# Binder mutations against a DUF600 family protein

The target, a DUF600 family protein from Alteromonadales: MNNVDNIYENIAEYLVQQITADWKECKVEVEFFGDAAEFDATYTNFEDKSFDLESGYYLFKEFQSLSTIMSDNPEIKWNKATFTLEPSGDFNIDFEWDQELADEIESYDH

The starting design, a 68-residue minibinder: QNPFAPMLLNNPDGDTVYIVKPSVKSLKKLIRRFERKKKKSSDKEGFQKLIDLLKKRLEEVKAALAAQ

Predicted complex (target, then binder):
Amino acid sequence: MNNVDNIYENIAEYLVQQITADWKECKVEVEFFGDAAEFDATYTNFEDKSFDLESGYYLFKEFQSLSTIMSDNPEIKWNKATFTLEPSGDFNIDFEWDQELADEIESYDH
Amino acid sequence: QNPFAPMLLNNPDGDTVYIVKPSVKSLKKLIRRFERKKKKSSDKEGFQKLIDLLKKRLEEVKAALAAQ
Repeated sequence: MNNVDNIYENIAEYLVQQITADWKECKVEVEFFGDAAEFDATYTNFEDKSFDLESGYYLFKEFQSLSTIMSDNPEIKWNKATFTLEPSGDFNIDFEWDQELADEIESYDH
Repeated sequence: QNPFAPMLLNNPDGDTVYIVKPSVKSLKKLIRRFERKKKKSSDKEGFQKLIDLLKKRLEEVKAALAAQ
């Protein structure tokens, strides 16, 4: 069984390994569709300028694992998430269920 | 080459789109989604290029399945 804390650590390491300058916060926003996802990964420096970070298989794998673990409880289901991290190691993750997005995705099954 | 290989694309909004297992179903879903985004977007040409790439892959997937 996947440990949720390990998932968060893997996401953090993936983002931080890409950053070679001083940074204030990094973030990934995800819209998850099951077998596909849209990602927006960035970091900001202390001058509040934003820089793109790479996304792909590693982020998909972690968010897919998280979705699987959380799918047993409908009150914690999500199709949108925002993960944020500071250099101290402090992180936050916000989950959202966007019913309009969910209805849109289900409508394409026909 | 392999029509079932994962796809990594950028949409005109700058977001990365990742598809782990392209299939007829998943490609059709994304095509419909991006047609709706195109309708609301000022960058219709950018969304159309993305849609065309997905439609090409969809035809390749259909052809591969028909050959099995």

The site is an acidic strand edge with a helix on either side. The binder's second strand pairs with the backbone of target D35, A37 and F39, next to the helix carrying Y57 and F60. The binder's first helix lies across target F33 and the C-terminal stretch around Y108.

Every structure and every effect on binding described here is computed rather than measured. Each mutant is made from, and compared with, the working design, meaning the best one so far.

## 1. R32K

Binder R32, in the first helix, rests against target Y108. The lysine mutant scores about level with the start, so R32 stays. Lysine reaches the same ring, suggesting that either long side chain will do.

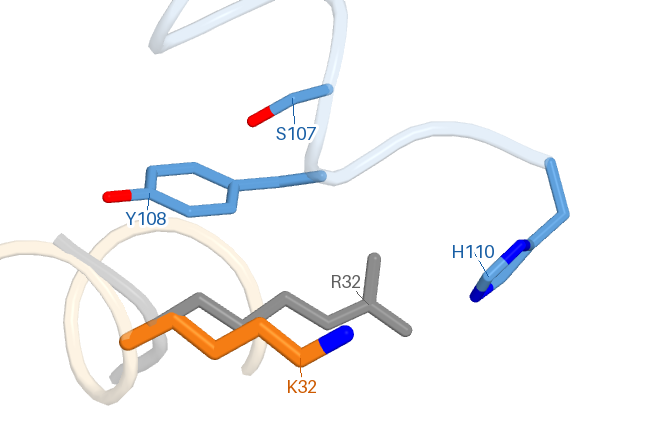
R32K near target S107, Y108 and H110, with the old side chain gray, the new one orange and target residues blue. These views use one predicted model apiece and draw its polar contacts as dashes; the text goes by what most predictions agree on, which may be fewer bonds.

## 2. V20A

Binder V20, in the loop after the second strand, makes a backbone hydrogen bond with target D35 and touches D35 and F60. Alanine is predicted to bind far more tightly, and this mutant becomes the working design.

A20 keeps the hydrogen bond and the F60 contact, while binder K21 now meets target D35. A small, unbranched residue probably lets the loop settle more comfortably.

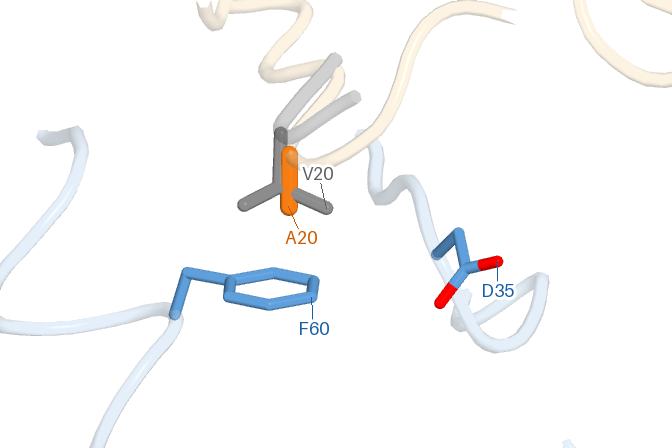
V20A with target D35 and F60.

## 3. L8S

Binder L8, on the first strand, only grazes target S55 and G56. Serine leaves predicted binding essentially unchanged and is not kept. It has no stable contact with the target, so the leucine probably contributes little there.

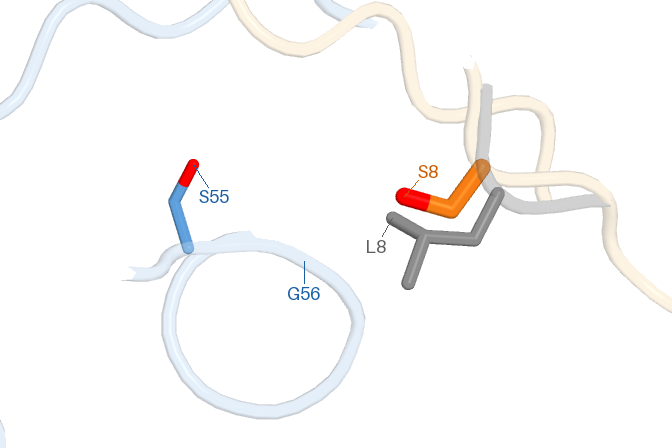
L8S beside target S55 and G56.

## 4. A20M

Binder A20 touches target F60 and bonds to the backbone of D35. Methionine scores below it, so alanine remains.

M20 retains both interactions and also reaches target Y57 and K61, but binder K21 loses contact with D35. The added bulk may shift the loop, costing more than the new contacts return.

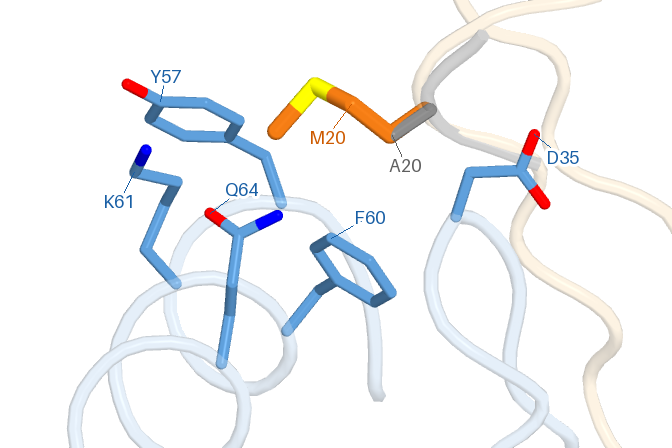
A20M with target D35, Y57, F60 and K61.

## 5. D15P

Binder D15, on the second strand, holds a negative charge close to target E38 and D40. With proline the design scores about the same, and the mutation is dropped.

P15 lies against E38, but the binder's helix loses contacts with target F33, E38 and I105. Those losses may cancel any relief from charge repulsion.

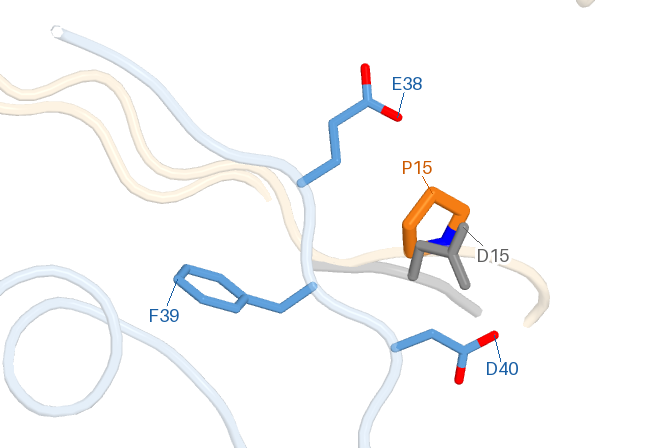
D15P near target E38, F39 and D40.

## 6. D15H

The same binder aspartate, still facing target E38 and D40, now becomes histidine. This is predicted to boost binding, and H15 joins the working design.

The histidine contacts both acids and hydrogen-bonds to E38. The likely benefit is that a repelling side chain gives way to a polar one that fits against the pair.

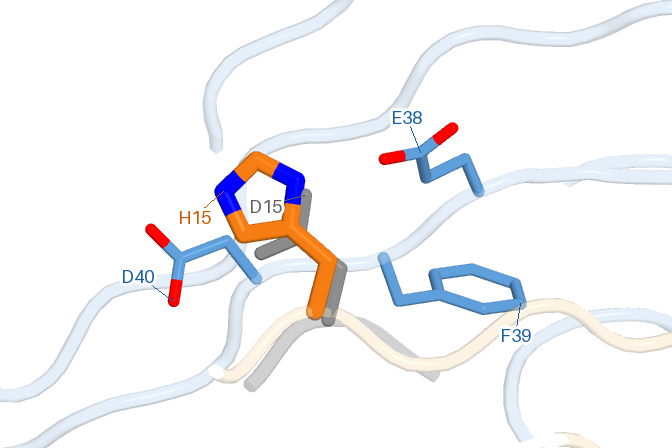
D15H near target E38, F39 and D40.

## 7. I19Y

Binder I19, on the second strand, sits against target A36. The tyrosine mutant scores far below the working design and is discarded.

Y19 still touches A36, while binder R33 loses contact with target F33. The ring may be too bulky to sit between strand and helix, although the contacts alone hardly explain so large a drop.

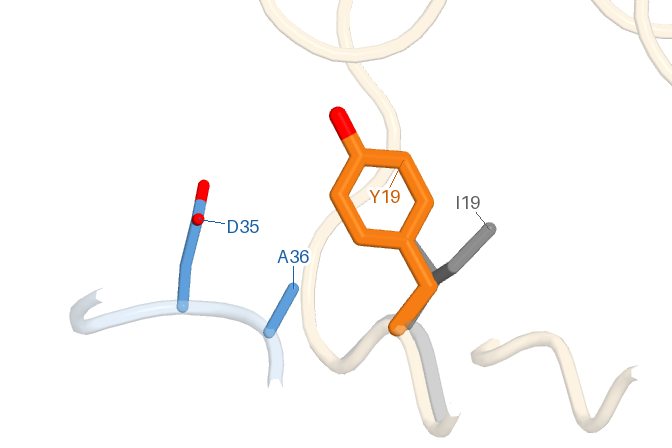
I19Y with target D35 and A36.

## 8. K25R

Binder K25, in the first helix, lies against target D109 and forms a salt bridge with it. Arginine makes no real difference to predicted binding, so lysine stays. R25 keeps the salt bridge, as one would expect when the charge is preserved.

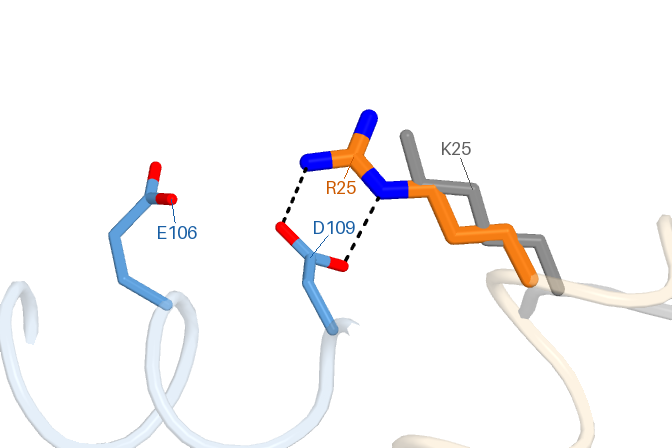
K25R beside target E106 and D109.

## 9. Y18I

Binder Y18 pairs with the backbone of target A37 and lays its side chain against G56, Y57 and F60. Isoleucine is predicted to diminish binding sharply, and tyrosine is retained.

I18 keeps those partners and adds target F39, but binder H15 loses its hold on target E38. A branched aliphatic group probably fills this aromatic patch less well than a flat ring, and may disturb the strand.

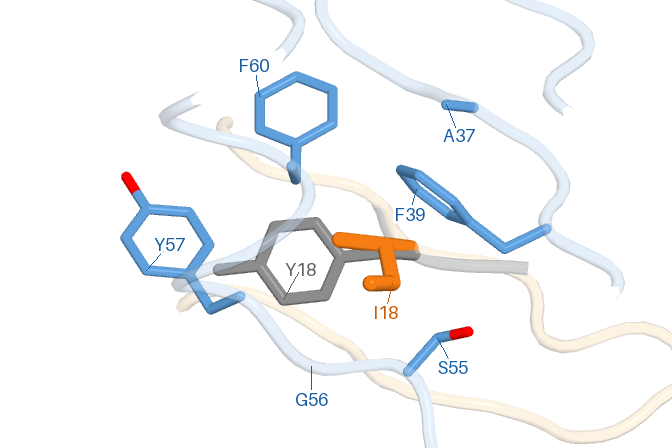
Y18I among target A37, F39, G56, Y57 and F60.

## 10. R36V

Binder R36, late in the first helix, leans on target Y108. The valine mutant is predicted to bind more weakly and is set aside. V36 makes no lasting target contact. It seems too short to reach, and it also removes a positive charge near an acidic surface.

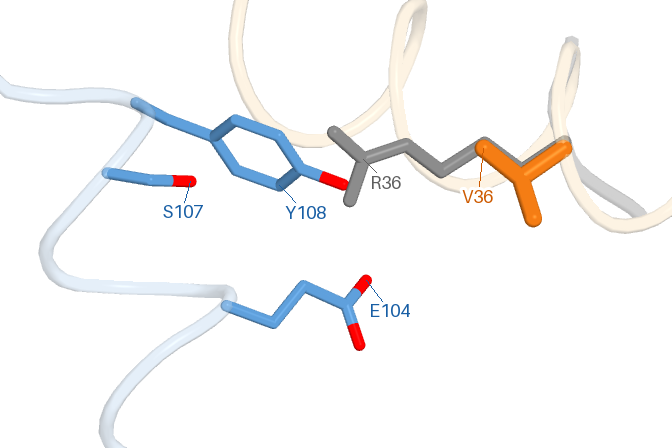
R36V near target E104, S107 and Y108.

## 11. K29F

Binder K29, in the first helix, touches target Y108 and forms a salt bridge with D109. Phenylalanine scores far above lysine and is carried forward.

The salt bridge goes, but F29 nestles among target F33, L101, E104, I105 and Y108. Binder K25 also gains contact with target I105 and a salt bridge to E106. Burying a ring in this largely hydrophobic pocket is the likeliest source of the gain.

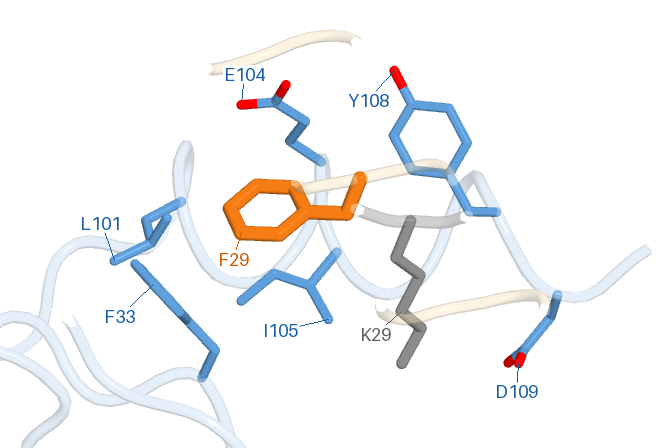
K29F with target F33, L101, E104, I105, Y108 and D109.

## 12. L8K

Binder L8, still just brushing target S55 and G56, becomes lysine. The mutant scores on a par with the working design, which keeps leucine.

K8 forms a salt bridge with target E54 and a hydrogen bond to the S55 backbone. At the rim of the interface, these may do little more than replace interactions with water.

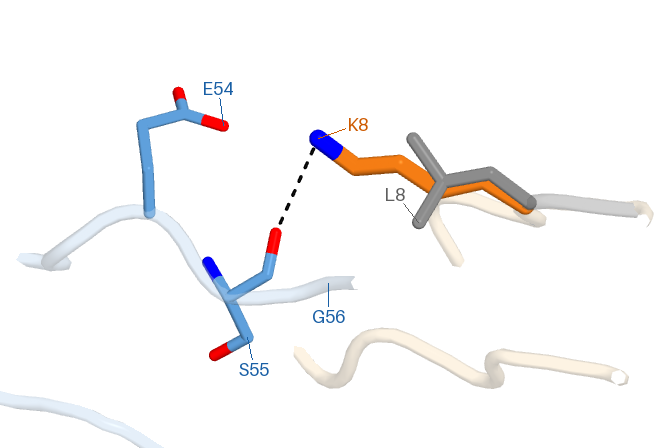
L8K beside target E54, S55 and G56.

## 13. F29V

Binder F29 occupies the pocket formed by target F33, L101, E104, I105 and Y108. With valine there, the design is predicted to bind more weakly, so F29 stays.

V29 reaches only I105 and Y108. Being hydrophobic is apparently not enough, as the side chain must also span the pocket.

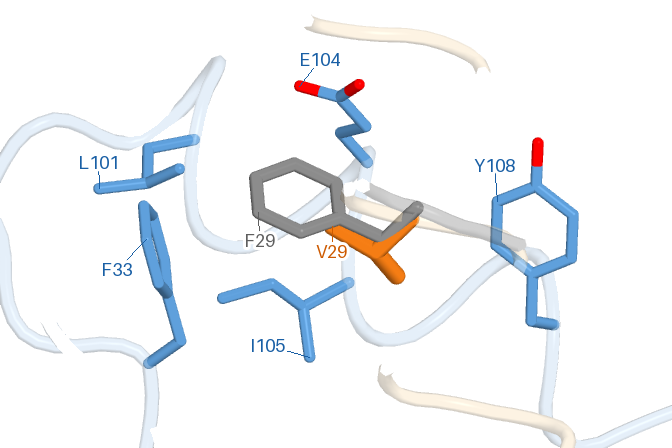
F29V among target F33, L101, E104, I105 and Y108.

## 14. H15K

In the working design, binder H15 now touches and hydrogen-bonds to both target E38 and D40. Lysine scores about equally, and histidine remains.

K15 lies against both acids without those hydrogen bonds. Its positive charge may compensate, or the bonds may matter less than covering the pair with a compatible side chain.

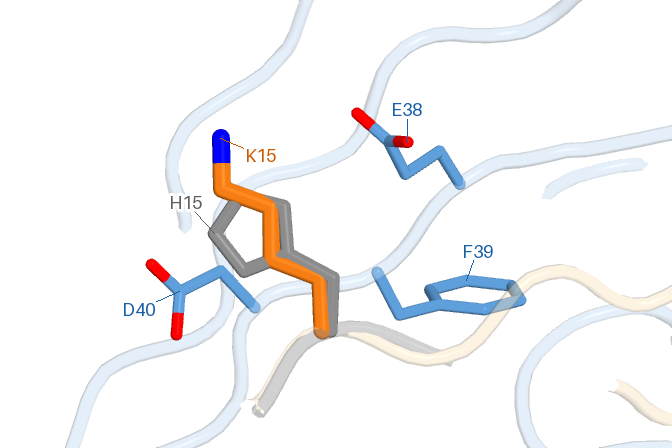
H15K near target E38, F39 and D40.

## 15. K28A

Binder K28, in the first helix, contacts target Y108. Trimming it to alanine has little effect on predicted binding, and the working design is unchanged. A28 still touches Y108, so the rest of the lysine appears dispensable.

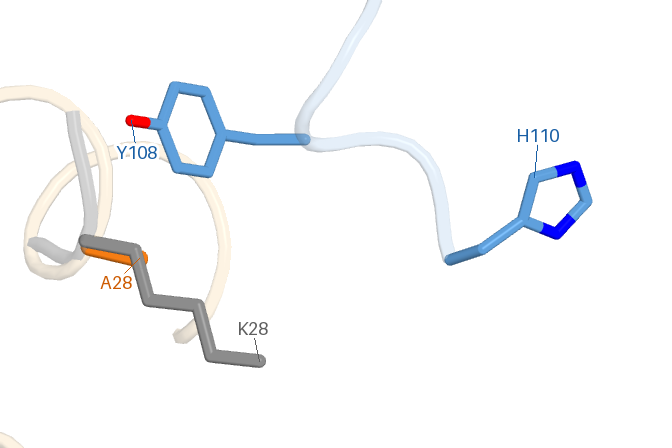
K28A with target Y108 and H110.

## 16. K21N

Binder K21 rests on target D35 from the loop ahead of the first helix. Asparagine scores neither clearly above nor below it and is not adopted. N21 keeps the contact, which does not seem to depend on a positive charge.

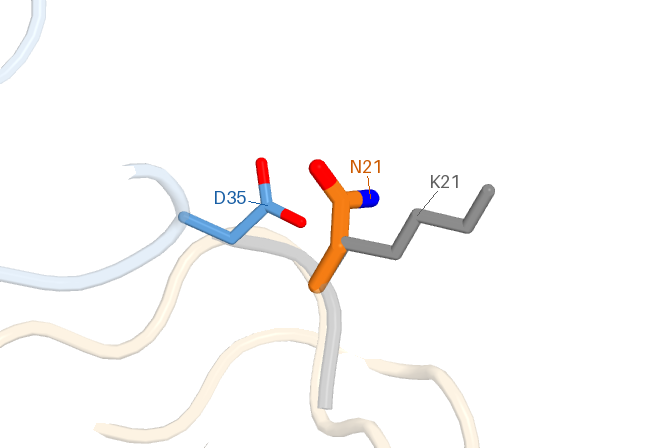
K21N beside target D35.

## 17. K25E

Binder K25 touches target I105, E106, Y108 and D109, forming salt bridges with both acids. The glutamate mutant is predicted to bind about as tightly, and lysine stays.

E25 loses both bridges and touches only Y108 and D109. Tolerance of a charge reversal suggests that these bridges contribute little, perhaps because water competes for them.

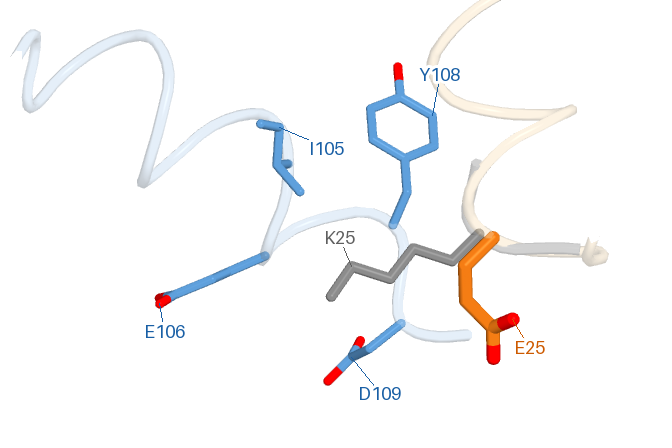
K25E with target I105, E106, Y108 and D109.

## What this target wants from a binder

The best design of the series carries V20A, D15H and K29F. It scores far above the start, and its interface is predicted with confidence.

Its sequence: QNPFAPMLLNNPDGHTVYIAKPSVKSLKFLIRRFERKKKKSSDKEGFQKLIDLLKKRLEEVKAALAAQ

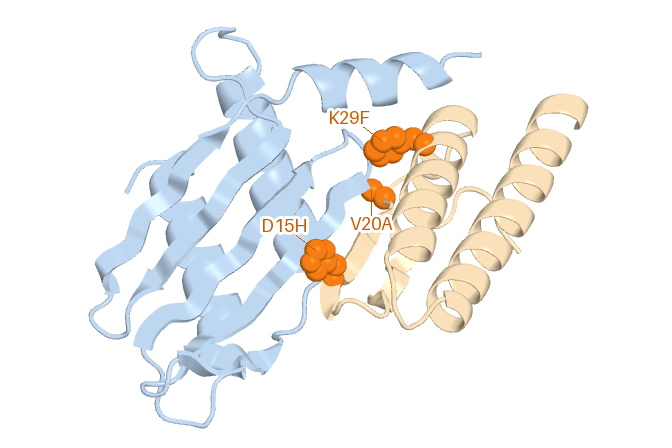
The final complex, with the target pale blue, the binder pale orange and side chains that differ from the start as orange spheres.

The predictions favor a binder that pairs its backbone with target F39, A37 and D35 through positions 16, 18 and 20. Along that stretch, they prefer histidine or lysine at 15 against target E38 and D40, tyrosine at 18 against Y57 and F60, isoleucine at 19 over A36, and a small alanine at 20.

On the binder's helix, they favor a large hydrophobic ring at 29, filling the pocket between target F33 and Y108, and a long arginine at 36, which bridges to target E104 in the final model. Binder R33 and K37 also pair with target acids, though no mutant tests them. Binder positions 8, 21, 25, 28 and 32 tolerate the substitutions tried, and salt bridges at 8 and 25 make little predicted difference.

By the same predictions, the binder should avoid aspartate or proline at 15, isoleucine in place of the ring at 18, a bulky tyrosine at 19, valine or methionine at 20, lysine or valine at 29, and a short side chain at 36.